# Side-chain replacements in an antibody against an HMA domain

The target was a heavy-metal-associated (HMA) domain protein from Pseudomonadota. The site comprised two helices, the neighbouring strands and their connecting loops, offering hydrophobic patches, acidic side chains and exposed backbone.

Target sequence: MSAATVHTFQVEGMTCQHCVKAVTEAVKAVDASAEVKVQLSSGVVQVTSAQSDDALIIAIAEAGYGAGLA

The binder was an antibody Fv, with its heavy chain (HC) and light chain (LC) each numbered sequentially.

Starting design: VH: QVQLVQSGAEVKKPGSSVKVSCKASGYTFDSKNINWVRQAPGQGLEYLGIINLDGDNVNYNEKFKGRVTITADKSTSTAYMELSSLRSEDTAVYYCARAYPDPRNPLTYKAVWGQGTMVTVSS VL: DVVMTQSPLSLPVTLGQPASISCRSSQSLQASRWITFLYWFQQRPGQSPRRLIYQVSNRDSGVPDRFSGSGSGTDFTLKISRVEAEDVGVYYCMQALRQPRTFGQGTKLEIK

Backbone model:
Amino acid sequence: MSAATVHTFQVEGMTCQHCVKAVTEAVKAVDASAEVKVQLSSGVVQVTSAQSDDALIIAIAEAGYGAGLA
Amino acid sequence: QVQLVQSGAEVKKPGSSVKVSCKASGYTFDSKNINWVRQAPGQGLEYLGIINLDGDNVNYNEKFKGRVTITADKSTSTAYMELSSLRSEDTAVYYCARAYPDPRNPLTYKAVWGQGTMVTVSS
Amino acid sequence: DVVMTQSPLSLPVTLGQPASISCRSSQSLQASRWITFLYWFQQRPGQSPRRLIYQVSNRDSGVPDRFSGSGSGTDFTLKISRVEAEDVGVYYCMQALRQPRTFGQGTKLEIK
Repeated sequence: MSAATVHTFQVEGMTCQHCVKAVTEAVKAVDASAEVKVQLSSGVVQVTSAQSDDALIIAIAEAGYGAGLA
Repeated sequence: QVQLVQSGAEVKKPGSSVKVSCKASGYTFDSKNINWVRQAPGQGLEYLGIINLDGDNVNYNEKFKGRVTITADKSTSTAYMELSSLRSEDTAVYYCARAYPDPRNPLTYKAVWGQGTMVTVSS
Repeated sequence: DVVMTQSPLSLPVTLGQPASISCRSSQSLQASRWITFLYWFQQRPGQSPRRLIYQVSNRDSGVPDRFSGSGSGTDFTLKISRVEAEDVGVYYCMQALRQPRTFGQGTKLEIK
């Protein structure tokens, strides 16, 4: 089990408060113990998780957003 | 097996609206997204927008902003795309599509497309 | 919007010969060190599109191994090692890094 680290992503397409829930649920589907902090104004999402950047980016992208490393 | 079944073909007059449905069958409709794409006769694919079902938000192609409304009804496992103020150039096949996690490998996603809905706009 | 440019737009090929389709994006599609959101779709005559390749080089389930994808950044290629009659159709690349998602113009593959 890898140690949890903080991942920082730039996410596009988050237009409302409900997007916080959608991104959080997408991340938690990959890692239920993850902590997710969403800054709607900037599109920055911080995830504390032992999962890889790639797994988290794919999950956010498949939720319908644009996602990449910040 | 997940399938997307779309409503039937429509013939519309200019200035009217059309609402195309896309019903998911198989397991759960609570997947992350439904995409809408269209294809005019003899033309390529054109993206309309994507709805995220958890956040109830839609990212529209700005070309269609103000004329396209994408919605979903989770109780019936059905997504909808409505295009208003129809013009002859809106004549196209309209597709819905989604991706969902492969149960055997959650890092991979499967894709499924509806059968398409022909919308003909003629006076 | 990210512009996706395919070449050639028309591709006549002799059965059994290789085919190659190029796709260029107006900006990098790289999301991370290992993930690039570039996809390939096939549309056979009279059918809905189907996804062939996801994330540059990964074949979808049921796609023959004669199909392969490669590339990085802004330049991508779909190759068919030996064209079969069933490969006739139009091929599209698509990017999913930026909103809205956008397609290339399509490449029509025909048997000559």

All structures, and all judgments of whether binding rose, fell or held, were computed rather than measured. Each variant was made from the best design so far, called the parent.

## HC asparagine 52 to histidine

HC Asn52, in CDR-H2, lay against target Ala22 and hydrogen-bonded to the backbone of target Ala63. The replacement was a likely setback and was dropped. The variant could not be placed reliably, but a ring may have been unable to reproduce the amide's bond.

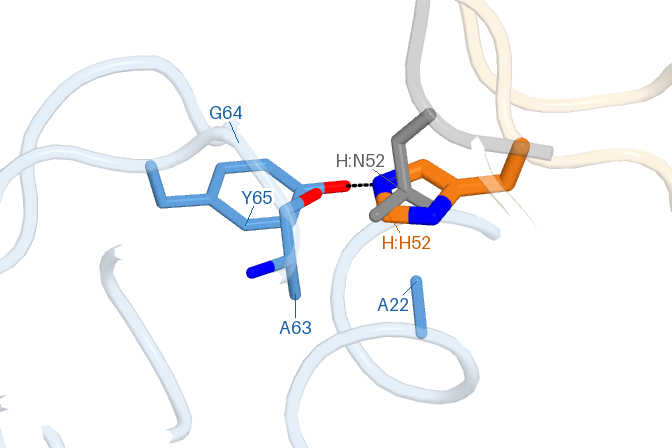
HC asparagine 52 (gray) to histidine (orange), with target Ala22 and Ala63 (blue). Here and below, any dashes link polar atoms that lie close in one sampled model; the discussion ignores those that don't recur across predictions.

## HC lysine 32 to tyrosine

HC Lys32, in CDR-H1, only grazed target Ala26. Tyrosine was predicted to hurt binding and was not kept. No dependable structure emerged to explain why.

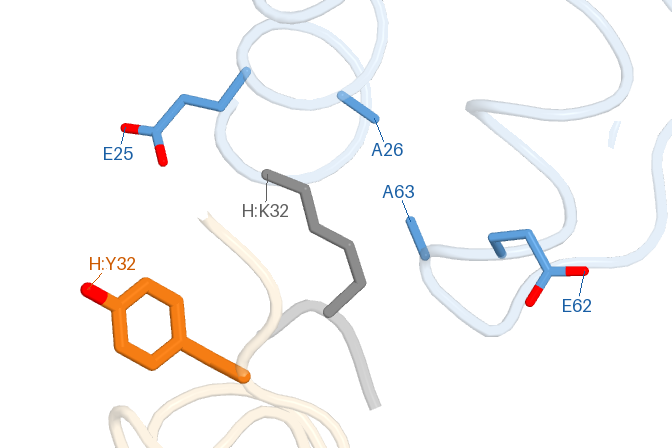
HC lysine 32 to tyrosine, overlaid on the parent's pose, with target Glu25 and Ala26.

## HC isoleucine 50 to threonine; LC leucine 97 to asparagine and arginine 98 to tyrosine

HC Ile50 rested on target Gly64. In CDR-L3, LC Leu97 brushed the target's strands and LC Arg98 formed a salt bridge with target Glu12. Introduced together, the replacements were a large predicted setback, and the parent stayed. The new geometry was uncertain, although losing the salt bridge plausibly contributed.

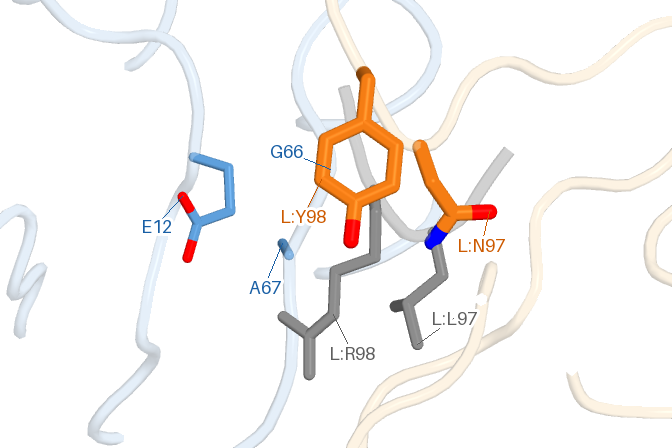
LC leucine 97 to asparagine and arginine 98 to tyrosine, with target Glu12, Gly66 and Ala67.

## HC asparagine 33 to phenylalanine

HC Asn33, in CDR-H1, hydrogen-bonded to the backbone of target Glu62. The model suggested that phenylalanine lowered affinity, so asparagine remained. Phenylalanine's side chain cannot make that bond, but without a trustworthy pose the cause stayed open.

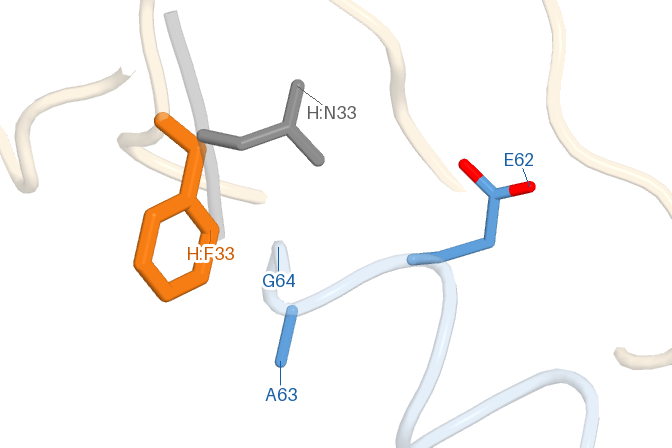
HC asparagine 33 to phenylalanine, overlaid on the parent's pose, with target Glu62 and Ala63.

## LC leucine 97 to tyrosine

LC Leu97 made only glancing contact with target Glu12, Gly66 and Ala67. With tyrosine, the binder was expected to bind more tightly, and it became the parent. The ring settled against target Ala67, probably reaching the strand better than leucine had. This apparently outweighed the lost packing of HC Asp54 on target Ala22 and LC Gln55 on target Ile58.

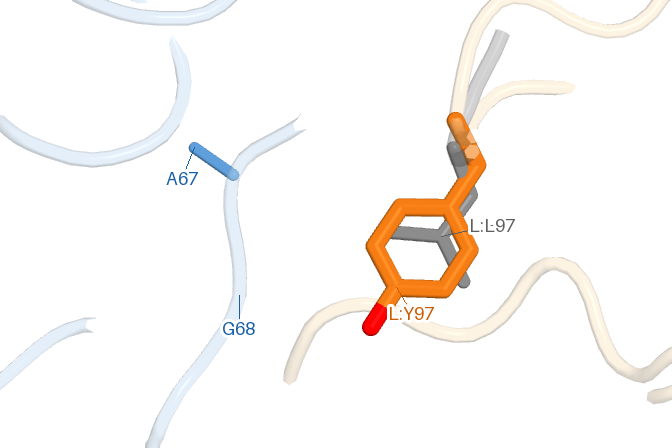
LC leucine 97 to tyrosine, with target Ala67 and Gly68.

## HC asparagine 59 to tyrosine

HC Asn59, in CDR-H2, touched target Gly13 and hydrogen-bonded to its backbone. Tyrosine was likely a major setback and was discarded. Its position was unresolved, but the ring may have been too large so near the target's loop.

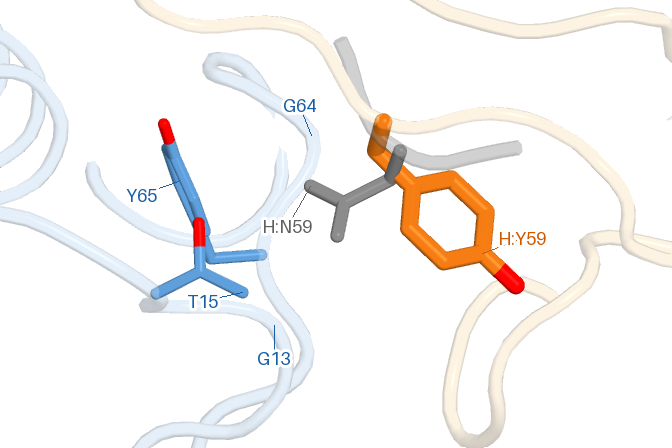
HC asparagine 59 to tyrosine, with target Gly13 and Gly64.

## HC asparagine 33 to tyrosine and aspartate 54 to tyrosine; LC tyrosine 97 to arginine

The outgoing residues contacted target Glu62, Glu25 and Ala67, respectively. Predicted binding hardly changed, and the parent was retained. HC Tyr33 leaned on target Ala63, HC Tyr54 found no steady partner, and LC Arg97 hydrogen-bonded to the backbone of target Ala67. These and other new contacts perhaps offset hydrogen bonds lost by HC Asn52 and Asn57.

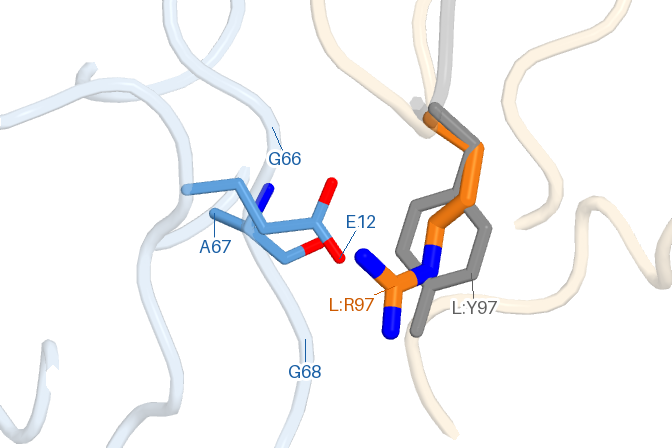
LC tyrosine 97 to arginine, with target Glu12 and Ala67.

## HC asparagine 52 to histidine, with LC Tyr97 present

HC Asn52 still bonded to the backbone of target Ala63. Introduced into this parent, histidine was a predicted setback for binding and was dropped. No reliable pose resulted, leaving loss of that bond a tentative explanation.

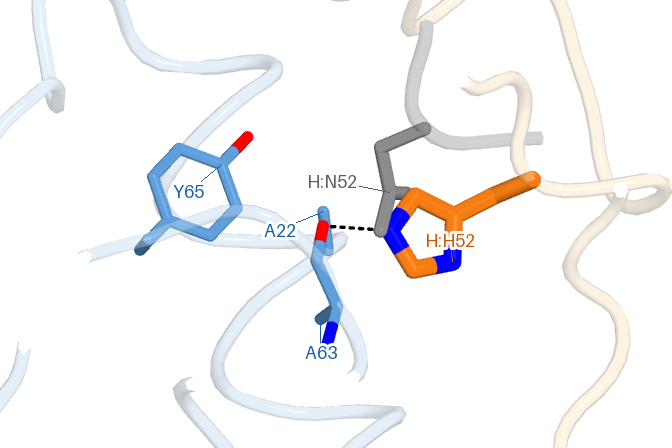
HC asparagine 52 to histidine, with target Ala22, Ala63 and Tyr65.

## HC asparagine 52 to phenylalanine

Here a nonpolar ring replaced the amide that bonded to target Ala63. The model suggested much lower affinity, and the parent stood. The variant's placement was uncertain, but greater bulk with no polar atoms plausibly suited this position even less than histidine did.

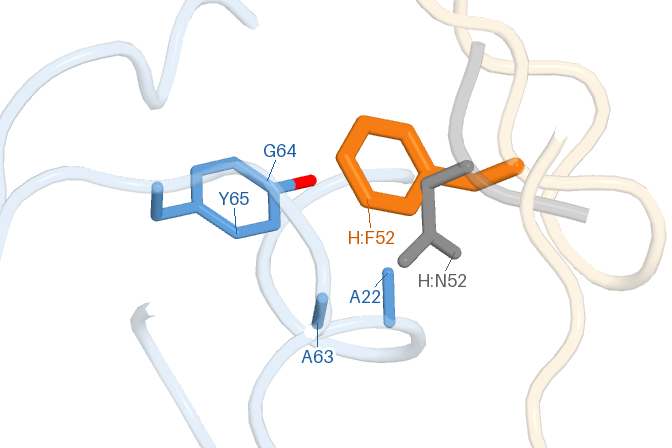
HC asparagine 52 to phenylalanine, with target Ala22 and Ala63.

## LC alanine 96 to glutamine

LC Ala96, in CDR-L3, scarcely reached target Tyr65. With glutamine, tighter binding was expected, and this variant became the parent. The longer side chain hydrogen-bonded to target Glu62, which probably explained the gain, although HC Asn59 lost its packing against target Gly13.

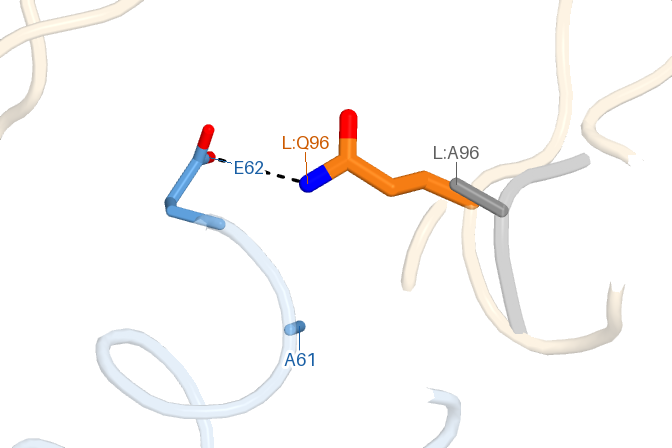
LC alanine 96 to glutamine, with target Ala61 and Glu62.

## HC aspartate 30 to tyrosine and alanine 99 to glycine; LC tyrosine 97 to histidine

HC Asp30 had no lasting target contact, HC Ala99 grazed target Glu62, and LC Tyr97 lay on target Ala67. The combination was a likely setback and was not kept. LC His97 bonded to the backbone of target Ala67, while the new HC residues added no contacts. HC Asp56 gained a salt bridge to target Lys21 but approached the like-charged target Glu25. That repulsion, and hydrogen bonds lost by HC Asn52 and Asn57, may have contributed.

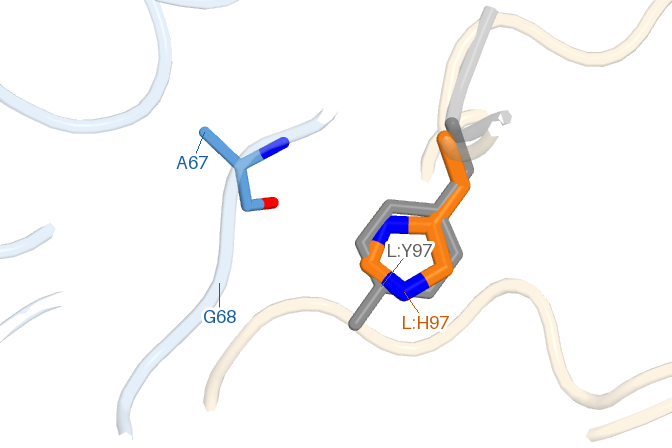
LC tyrosine 97 to histidine, with target Ala67 and Gly68.

## HC asparagine 33 to serine; LC phenylalanine 37 to leucine and glutamine 96 to alanine

HC Asn33 and LC Gln96 both bonded to target Glu62, while LC Phe37, in CDR-L1, covered target Ile57, Ile58 and Ala61. Computed binding was about the same, so the parent stayed. HC Ser33 preserved the backbone bond, LC Leu37 kept only target Ala61, and LC Ala96 made no bond. Fresh packing by HC Asn59, LC Ala31 and LC Gln55 may have compensated.

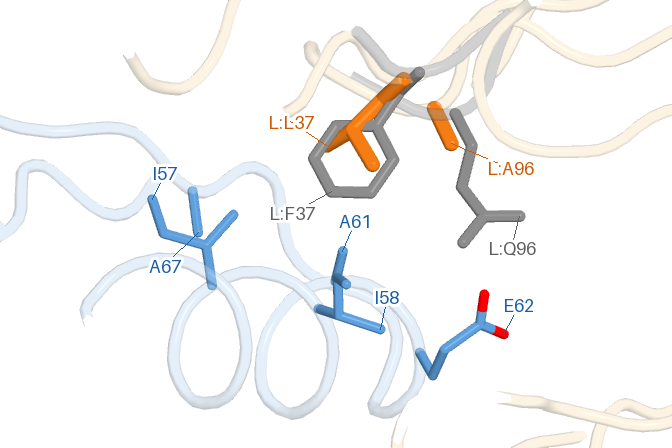
LC phenylalanine 37 to leucine and glutamine 96 to alanine, with target Ile57, Ile58, Ala61 and Glu62.

## HC tyrosine 109 to arginine; LC tyrosine 97 to isoleucine and arginine 98 to threonine

HC Tyr109, in CDR-H3, lay across target Ile58 and Glu62, while LC Tyr97 and Arg98 engaged target Ala67 and Glu12. Introduced together, the replacements were a severe predicted setback and were discarded. HC Arg109 retained the packing and added a salt bridge to target Glu62, but LC Ile97 and Thr98 largely lost touch with the strands, which probably mattered more.

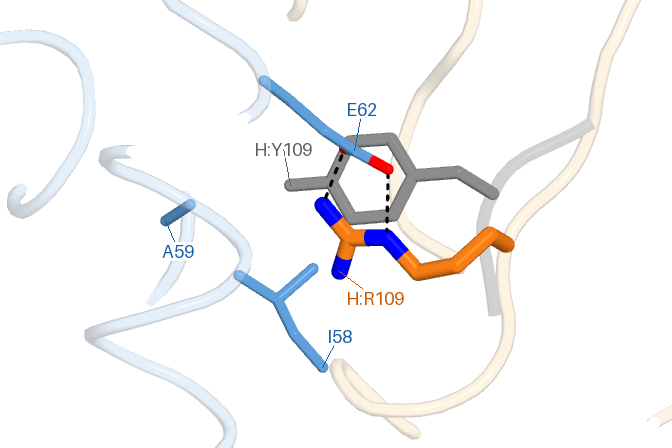
HC tyrosine 109 to arginine, with target Ile58 and Glu62.

## HC asparagine 52 to histidine, with LC Gln96 and Tyr97 present

HC Asn52 touched target Ala22 and bonded to the backbone of target Ala63. The model suggested that histidine left affinity lower, so the parent remained. The ring contacted both alanines without a hydrogen bond, supporting the inference that this bond was useful.

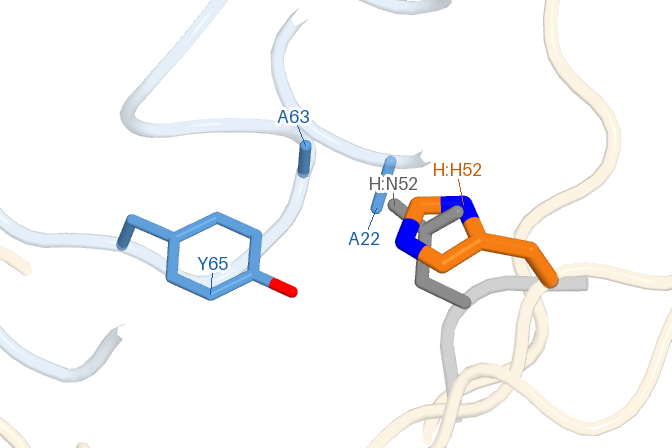
HC asparagine 52 to histidine, with target Ala22 and Ala63.

## HC asparagine 52 to histidine and proline 103 to glutamate; LC glutamine 99 to leucine

HC Asn52 engaged target Ala22 and Ala63, HC Pro103 in CDR-H3 had no steady contact, and LC Gln99 bonded to the backbone of target Gly64. With all three replacements, the binder was expected to bind more tightly, and it became the parent.

HC His52 again touched both alanines, and HC Glu103 found no target partner. LC Leu99 packed against target Glu12, as LC Arg98 ceased to, and bonded to it through its own backbone. Since histidine alone had fared worse, leucine was a plausible source of the gain, but no variant isolated it.

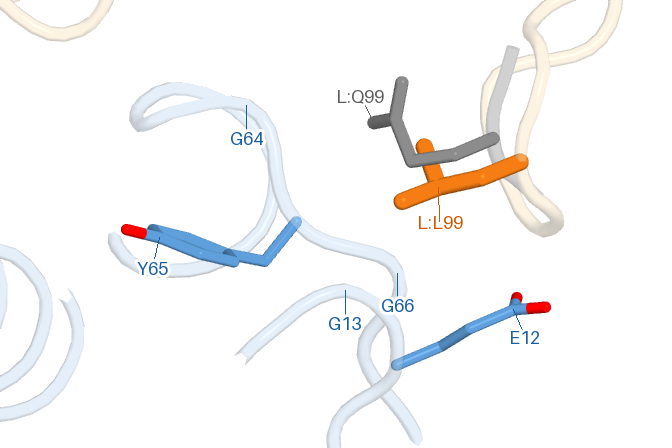
LC glutamine 99 to leucine, with target Glu12 and Gly64.

## LC glutamine 96 to arginine

LC Gln96 hydrogen-bonded to target Glu62. Arginine was likely a large setback and was dropped. It formed a salt bridge with target Glu62 and a bond to the backbone of target Ala61, while LC Phe37 lost contact with target Ile58. These contacts did not readily explain so large a decline, though crowding was possible.

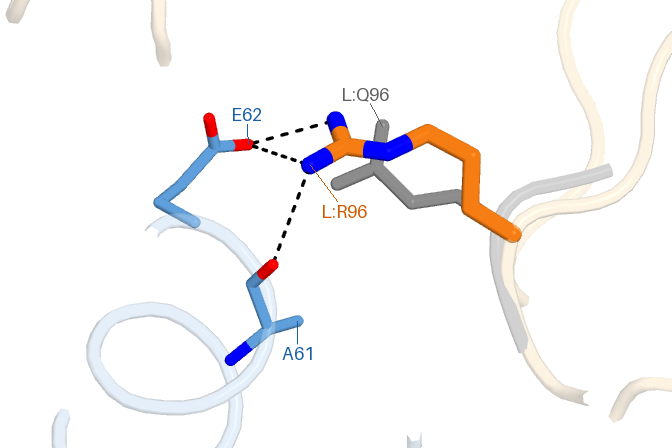
LC glutamine 96 to arginine, with target Ala61 and Glu62.

## The resulting design

The best design carried HC His52 and Glu103 with LC Gln96, Tyr97 and Leu99. It was predicted to be far better than the start, and its interface was modelled with moderate confidence.

Final sequence: VH: QVQLVQSGAEVKKPGSSVKVSCKASGYTFDSKNINWVRQAPGQGLEYLGIIHLDGDNVNYNEKFKGRVTITADKSTSTAYMELSSLRSEDTAVYYCARAYPDERNPLTYKAVWGQGTMVTVSS VL: DVVMTQSPLSLPVTLGQPASISCRSSQSLQASRWITFLYWFQQRPGQSPRRLIYQVSNRDSGVPDRFSGSGSGTDFTLKISRVEAEDVGVYYCMQQYRLPRTFGQGTKLEIK

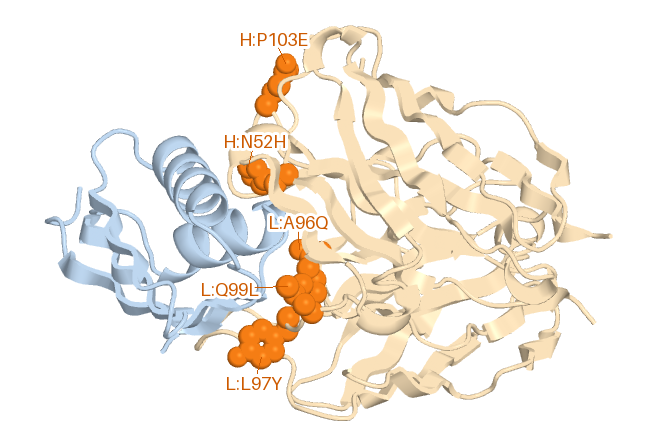
The final complex, with the target pale blue, the binder pale orange and the replaced side chains as orange spheres.

## What the target wanted from a binder

The predictions favored hydrophobic side chains against the target helix from Asp54 to Ala63, supplied by HC Leu107 and Tyr109 and LC Trp34, Ile35 and Phe37. In CDR-L3, they favored a neutral amide at LC 96 for target Glu62, tyrosine at LC 97 for target Ala67, and continued contact with target Glu12 through LC Arg98 or Leu99. Compact polar residues at HC 33 and 59 suited the target's exposed backbone.

The predictions disfavored rings introduced singly at HC 32, 33, 52 or 59, although HC Tyr33 and His52 were tolerated in combinations. They also went against both combinations that removed LC Arg98, and against arginine at LC 96, where a new salt bridge accompanied much weaker predicted binding.